# Mutating a nanobody against a bacterial DUF2255 family protein

The nanobody in this example covers a surface of a bacterial DUF2255 family protein where helices, a strand and several loops meet. Arginines and a lysine line one part of the site, while another mixes aromatic and aliphatic side chains with glutamates.

Target sequence: MSTWTADELTRIGPAEEMEVAFLREDDSLGKPRTVWVVRDGDDLYLRSVYGRTSAWFRGATRRHAGHIRAGGVSKDVTFVEVAPDGPLADELDAEYRRKYKRFAESIVESETTGKAREATVRLEPR

Starting nanobody sequence: QVQLVESGGGLVQPGGSLRLSCAASGFTFDDYDMNWVRQPPGKGLEWVSGIDSEDNITTYADSVEGRFTIIRDNDKKMVYLQMTSLKTEDTAVYYCARYPTTPKRVDDIHEGQGTQVTVSS

Computed backbone of the complex, before any changes:
């Protein structure tokens, strides 16, 4: 069980985009995908705007492992699903609205739907 | 100009099979996840199946899993939906859709004009 360093959080938290790649069944990495990332305390989270049935959420949860690049940081991670309701989910909604407020409201709100909440993972460094 | 052209729909008996095709043009096909969505009579759009741009990770709605297969051919810029064991509740207009892979472009979803599938005795 690893945690993010303060330097990593300081670099990744404000990064607009993260490149994420998922381990395939043969232990190779898939092609990176661009996602949005939010920080809450000492943790980092991703959501799929297309929900649990999206290809990337399925890719992330088949092996629960992959690699990220953001803010000049490259790190192997595990993906851990988190609850779609409760105080954390509300805090993540607020952080998406704050961090990405310069984008159109409808685009930012796509990250705060019930569908997106149901497809939320925490990143654990490994 | 982005174009998605569906074909292969028709009238089929329950238990039958159909293969839908979607021809894509006017965009970089390999940069998009591809999906099938459907609109049953008098109802809203319902997601059916998806396939990612690179790793051929497939996803299916519970109602079609085990009966439908989504396939993409990046060289031909085609998406297919192989449907088997069709039921009357599968009756719908089926749309091919491209889904952008980045969150900031989520408003860049495009759907084709649709192809009718009718499952009836």
């Amino acid at each position: 069980m690893s945690t993010w360093t303060a330097d990593e959080l300081t670099r990744i938290g404000p990064a607009e985009e993260m490149e994420v790649a998922f381990l395939r069944e043969d232990d190779s990495l898939g092609k990176p995908r661009t996602v949005w990332v939010v920080r809450d305390g000492d943790d980092l989270y991703l959501r799929s705007v297309y929900g649990r049935t999206s290809a990337w959420f399925r890719g992330a949860t088949r092996r629960h492992a992959g690699h990220i690049r953001a803010g000049g940081v490259s790190k192997d991670v595990t993906f851990v699903e988190v609850a779609p309701d409760g105080p954390l989910a509300d805090e993540l909604d607020a952080e998406y609205r704050r961090k990405y407020k310069r984008f159109a409201e409808s685009i930012v709100e796509s990250e705060t739907t019930g569908k997106a909440r149901e497809a939320t993972v925490r990143l654990e460094p490994r | 100009q982005v174009q998605l052209v569906e074909s292969g729909g028709g009238l089929v008996q329950p238990g039958g099979s159909l293969r839908l095709s979607c021809a894509a043009s006017g965009f970089t096909f390999d940069d998009y996840d591809m999906n099938w969505v459907r609109q049953p009579p008098g109802k809203g759009l319902e997601w059916v199946s998806g396939i990612d741009s690179e790793d051929n990770i497939t996803t299916y709605a519970d109602s079609v899993e085990g009966r439908f297969t989504i396939i993409r051919d990046n060289d031909k810029k085609m998406v297919y939906l192989q449907m088997t064991s069709l039921k009357t509740e599968d009756t719908a207009v089926y749309y091919c859709a491209r889904y952008p892979t980045t969150p900031k472009r989520v408003d860049d979803i495009h759907e084709g004009q649709g192809t009718q599938v009718t499952v009836s005795s």

All structures and outcomes described here are computed predictions, and none has been tested by experiment. Residues are numbered sequentially along each chain, not by an antibody scheme.

In the starting model, the binder's second complementarity-determining region (CDR2) faces target R24, K31 and A55. Its third (CDR3) lies across target W36, Y50, F103 and I107. Each step mutates the template, meaning the best design so far, and is judged against it.

## Step 1: S53→I

Binder S53, in CDR2, only grazes target R33. The predicted effect of S53→I on binding is roughly neutral, and the template stays as it is.

The isoleucine rests against target K31, while binder E54 gains a salt bridge to target R24 and a hydrogen bond to the K31 backbone. These added contacts bring no clear benefit, so contacts alone do not explain the result.

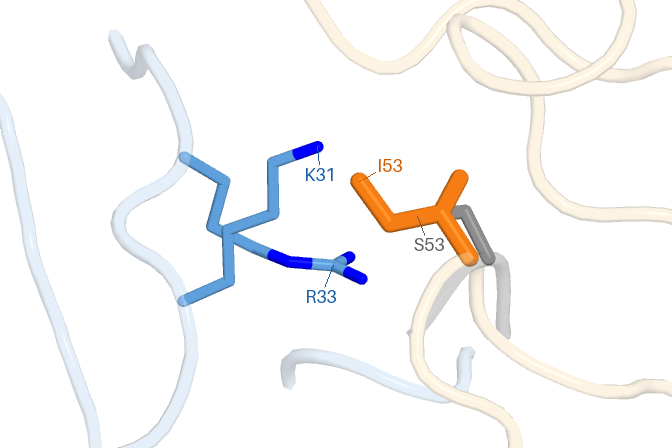
S53→I beside target K31 and R33, with the old side chain in gray, the new one in orange and target residues in blue. These views use one predicted model apiece and draw its polar contacts as dashes; the text counts only contacts that most of the models share.

## Step 2: I57→A

Binder I57, at the end of CDR2, lies against A55 in a target helix. I57→A is predicted to be unfavorable for binding and is not kept.

Alanine makes no steady contact, and binder T59 loses its packing and hydrogen bond with target T53. New CDR3 contacts with target T34, Y50 and S110 do not compensate. The larger side chain probably helps seat the neighboring strand as well as itself.

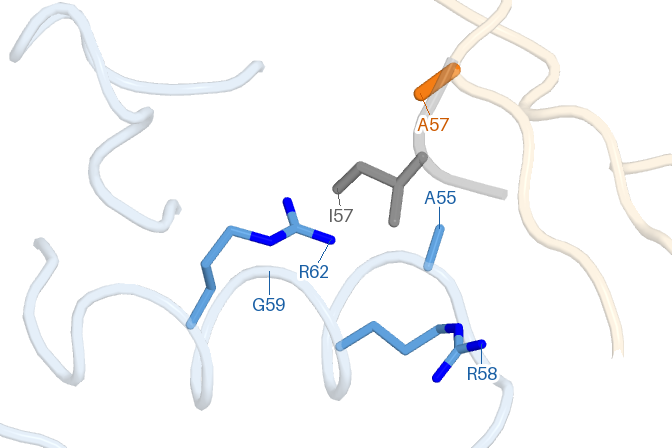
I57→A with target A55, R58, G59 and R62.

## Step 3: S53→D and E54→D

Binder S53 has only its glancing contact with target R33, while E54 packs against target K31 and forms a salt bridge with it. The binder with S53→D and E54→D is a stronger predicted hit than the template, and it becomes the new template.

D53 lies against target K31 and forms salt bridges with K31 and R33. D54 pairs with target R24, packs against K31 and hydrogen-bonds to its backbone. The backbone of binder D30 also bonds to K31, and binder I57 reaches target R62. Adjacent short, acidic side chains plausibly suit this basic patch, although the step cannot divide the credit between the mutations.

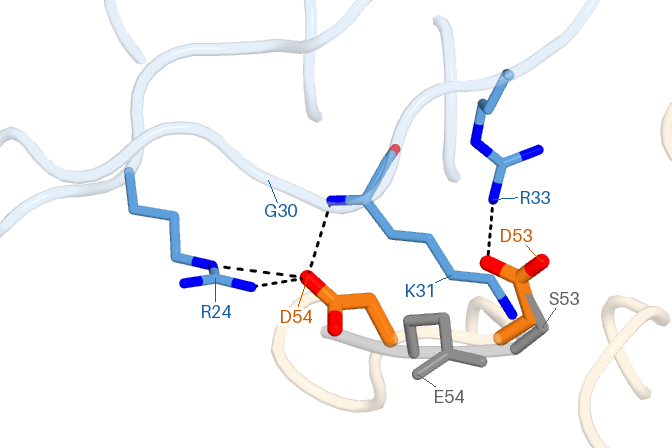
S53→D and E54→D with target R24, G30, K31 and R33.

## Step 4: K104→Y

Binder K104, in CDR3, forms a salt bridge with target E17 and lies along W36 and F103. Should K104→Y be adopted, the target is expected to be held more weakly, so lysine stays.

Tyrosine hydrogen-bonds to E17 and still touches W36, but loses F103. Binder T101 gains a contact with target R33. A neutral hydroxyl is probably a poor substitute for a positive charge beside the glutamate.

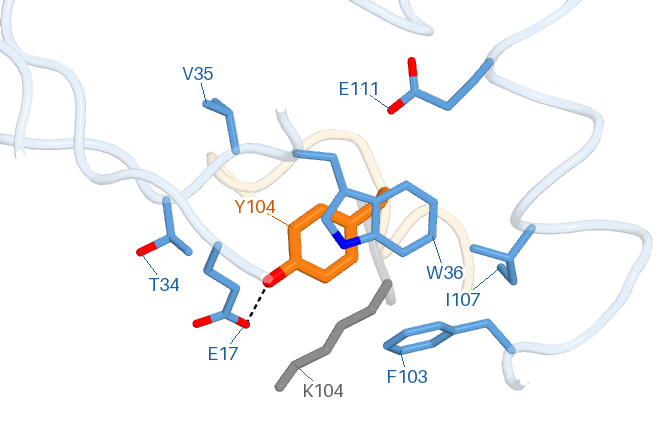
K104→Y with nearby target residues, including E17, W36 and F103.

## Step 5: K104→F and V106→Y

Binder K104 contacts target E17, W36 and F103, and nearby V106 nestles among target V49, Y50, I107 and S110. Carrying K104→F and V106→Y, the binder is greatly impaired in predicted binding relative to the template. Neither mutation is kept.

The variant cannot be placed on the target with confidence, so its contacts are unknown. Phenylalanine cannot form a salt bridge, and tyrosine may be too large for the valine's niche, but either mutation or both could be responsible.

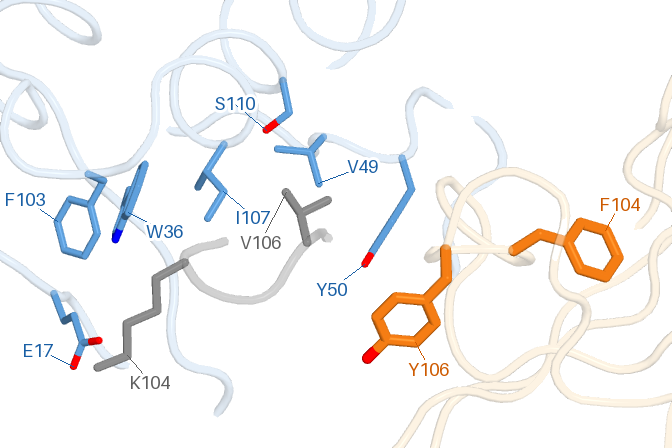
K104→F and V106→Y, with the variant laid onto the earlier design's pose, near target E17, W36, Y50, F103 and I107.

## Step 6: I51→V and Y99→K

Binder I51, at the start of CDR2, scarcely reaches target A55, and Y99 in CDR3 leans on target Y50. Against the template, the variant with I51→V and Y99→K about ties on predicted affinity. The template is unchanged.

V51 remains marginal to the interface, and K99 still lies against Y50. Binder N56 gains a contact with target R24, while T59 loses its packing with target T53. Lysine's hydrocarbon stem may stand in for the ring, although opposing effects of the mutations could also cancel.

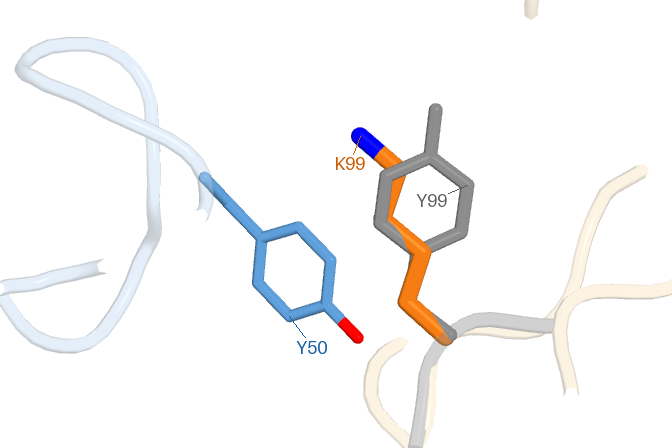
Y99→K beside target Y50.

## Step 7: I57→A

In the template containing D53 and D54, binder I57 touches target A55, R58 and R62. The computed effect of I57→A on binding is detrimental, and isoleucine is retained.

Alanine again has no stable partner, and binder T59 again lets go of target T53. The hydrogen bond from binder D30 to target K31 also disappears. Gains elsewhere, including a salt bridge from binder D52 to target R33, apparently cannot replace the packing against the helix.

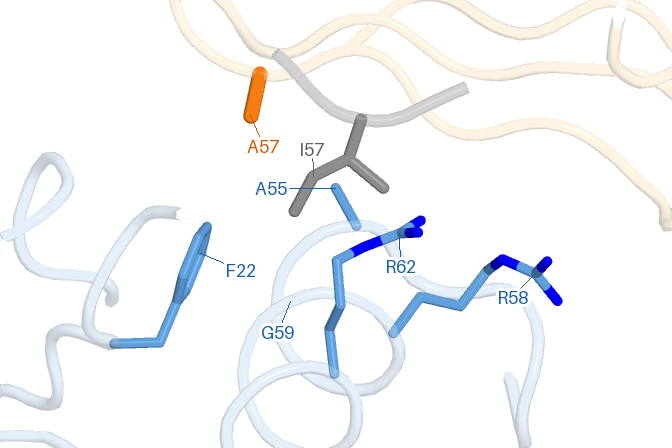
I57→A with target F22, A55, R58, G59 and R62.

## Step 8: V106→L

Binder V106 sits between target V49 and Y50, in a loop, and I107 and S110, in a helix. V106→L is modelled as unfavorable for binding and is set aside.

Leucine keeps only Y50. Binder P103 loses target V35 and D53 loses its packing with target K31, although new contacts form at target G30 and R33. Leucine is longer than valine and branches farther from the backbone, so the likely problem is shape. Even a conservative mutation can disturb a close fit.

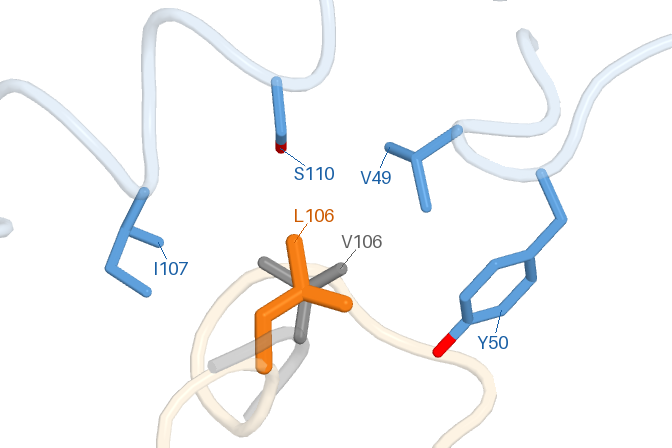
V106→L with target V49, Y50, I107 and S110.

## Step 9: D54→R and I57→D

Binder D54 engages target R24 and K31, while I57 rests against target A55, R58 and R62. The binder with D54→R and I57→D is a weaker predicted hit than the template and is not carried forward.

R54 retains only packing against K31. D57 forms a salt bridge with R24 but leaves the helix, and binder D30 and T59 lose their hydrogen bonds to the target. A positive charge facing a basic patch and the loss of a hydrophobic anchor are both plausible costs, which this step does not separate.

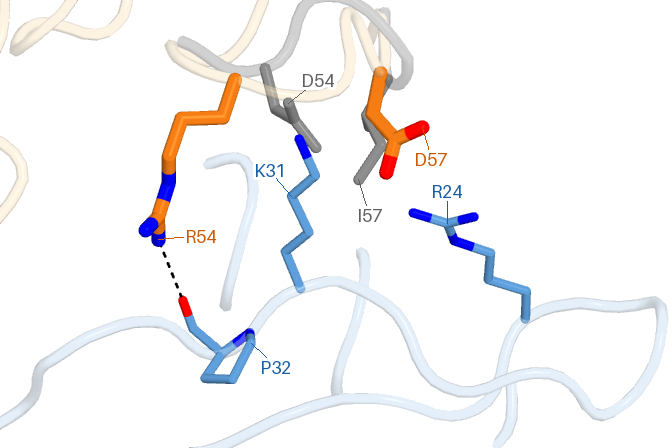
D54→R and I57→D, with the old binder laid onto the new pose, near target R24, K31 and P32.

## Step 10: N56→D

Binder N56, in CDR2, lies just within reach of target R24 and R62. Should N56→D be adopted, the target is predicted to be held more tightly. The variant becomes the template, now carrying D53, D54 and D56.

D56 packs against R24 and forms salt bridges with both arginines, while binder I57 gives up its contact with R62. Aspartate is nearly the same size and shape as asparagine, so the gain most likely comes from its charge.

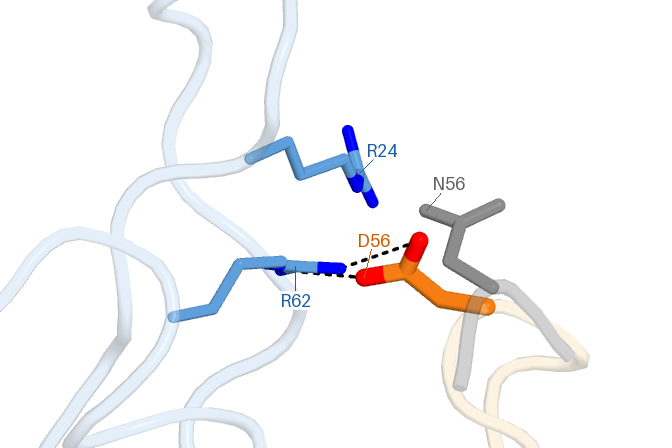
N56→D with target R24 and R62.

## Step 11: I57→A

With D56 beside it, binder I57 lies against target A55, R58 and G59. Carrying I57→A, the binder is severely impaired in computed binding relative to the template, which stands.

Alanine again finds no lasting contact, and the backbone of binder T58 loses its hydrogen bond to target R58. CDR3 gains contacts with target T34 and E16, to little avail. The mutation has now lost ground in three different templates, which suggests that neighboring salt bridges cannot replace nonpolar bulk here.

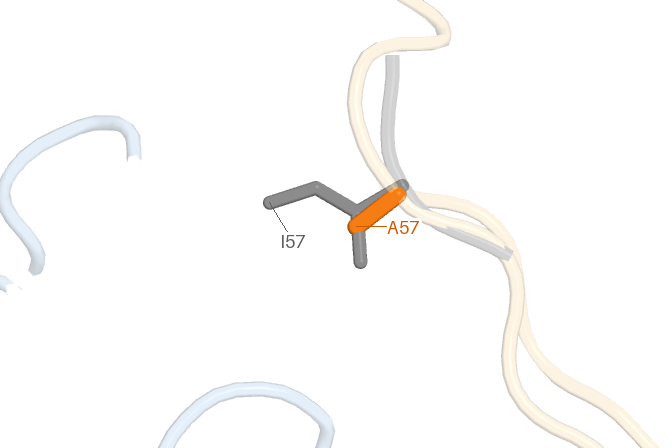
I57→A, with the old binder laid onto the new pose and no target residue close enough to be drawn.

## Step 12: D53→I

Binder D53 packs against target K31 and pairs its charge with K31 and R33. Against the template, the D53→I variant loses on predicted affinity, so aspartate stays.

Isoleucine touches both residues but cannot form salt bridges. Binder D52 picks up one with R33, while D56 loses its own with target R24, and CDR3 loses contacts with target V35 and V49. Isoleucine roughly matches serine in step 1 yet falls short of aspartate here, suggesting that charge matters more than packing at position 53.

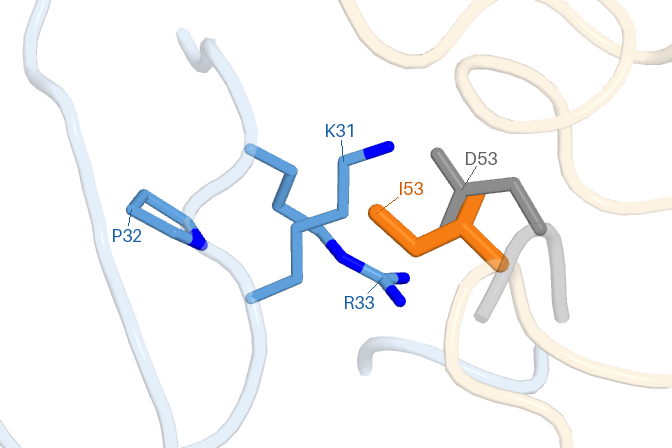
D53→I with target K31, P32 and R33.

## Step 13: V106→L

In the template containing D56, binder V106 still contacts target V49, Y50, I107 and S110. The modelled effect of V106→L on binding is detrimental, and valine is retained.

As in step 8, leucine touches only Y50, and binder P103 parts from target V35. Binder I57 and T58 also lose their contacts with target R58, despite new polar contacts at target K31 and T34. The recurring local losses support the inference that leucine fits this niche poorly.

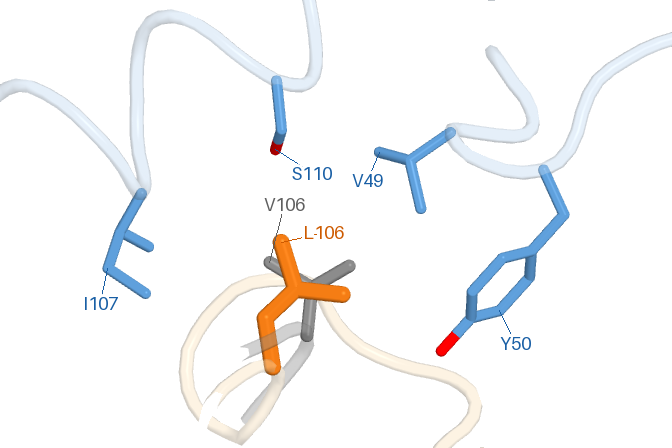
V106→L beside target V49, Y50, I107 and S110.

## Step 14: V106→G

This mutation removes the side chain with which binder V106 meets target V49, Y50, I107 and S110. V106→G is predicted to be strongly unfavorable for binding and is not kept.

Glycine has no persistent contact with the target. Binder P100 trades its backbone hydrogen bond to target Y50 for simple packing, and binder D107 loses target I107. Glycine probably leaves the niche empty and may also loosen the loop. Together with the leucine results, this points to a narrow range of acceptable sizes.

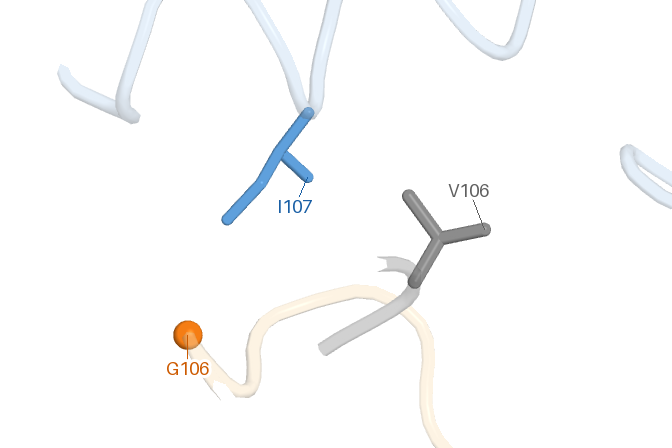
V106→G near target I107, with the old binder laid onto the new pose.

## Step 15: T102→W and K104→M

In CDR3, binder T102 brushes target E17 and T34, while K104 forms a salt bridge with E17 and lies against target F103. The binder with T102→W and K104→M is a far weaker predicted hit than the template, and neither mutation is adopted.

W102 rests on T34, and M104 touches E17 and F103 without a salt bridge. Binder V106 loses target S110, and T58 loses its hydrogen bond to target R58. A cost from the missing charge would agree with step 4, but the bulky tryptophan may also displace the loop.

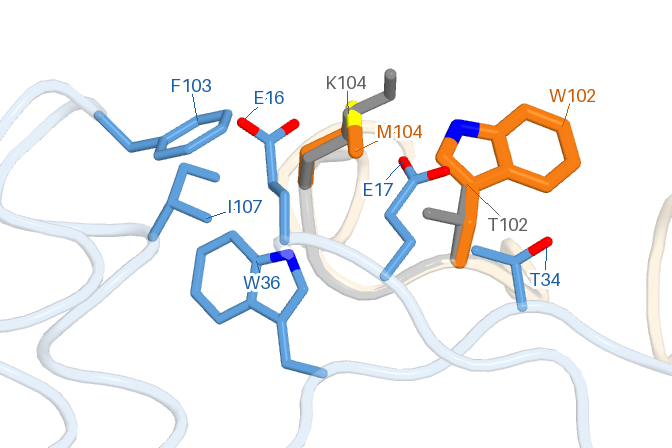
T102→W and K104→M with target E16, E17, T34, W36, F103 and I107.

## The final design: S53→D, E54→D and N56→D

The best design overall is the template from step 10. Its predicted binding is far better than that of the starting nanobody, and its interface is modelled with confidence.

Final nanobody sequence: QVQLVESGGGLVQPGGSLRLSCAASGFTFDDYDMNWVRQPPGKGLEWVSGIDDDDDITTYADSVEGRFTIIRDNDKKMVYLQMTSLKTEDTAVYYCARYPTTPKRVDDIHEGQGTQVTVSS

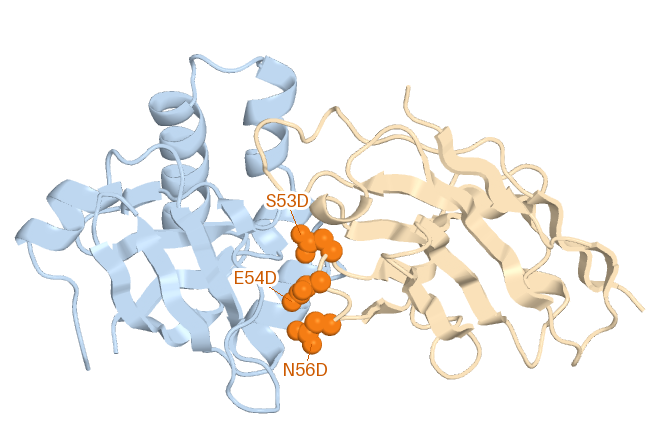
The whole final complex, with the target in pale blue, the binder in pale orange and the side chains that differ from the start as orange spheres.

## What this target wants from a binder

The predictions favor an acidic CDR2 facing target R24, K31, R33 and R62. Aspartates at binder positions 53, 54 and 56 serve this patch, alongside the original D33. Single mutations support D53 and D56, whereas D54 is assessed only together with other changes.

They also favor hydrophobic anchors of particular sizes: isoleucine at binder position 57, against the helix bearing target A55, and valine at 106, among target V49, Y50, I107 and S110. At binder position 104 they prefer lysine, which offers a positive charge to target E17 and a hydrocarbon stem to F103. Positions 51 and 99 appear more tolerant, on the evidence of one paired change.

By these predictions, a designer should avoid shrinking binder I57, lengthening or removing the side chain of V106, neutralizing K104, or giving up negative charge opposite the target's basic patch.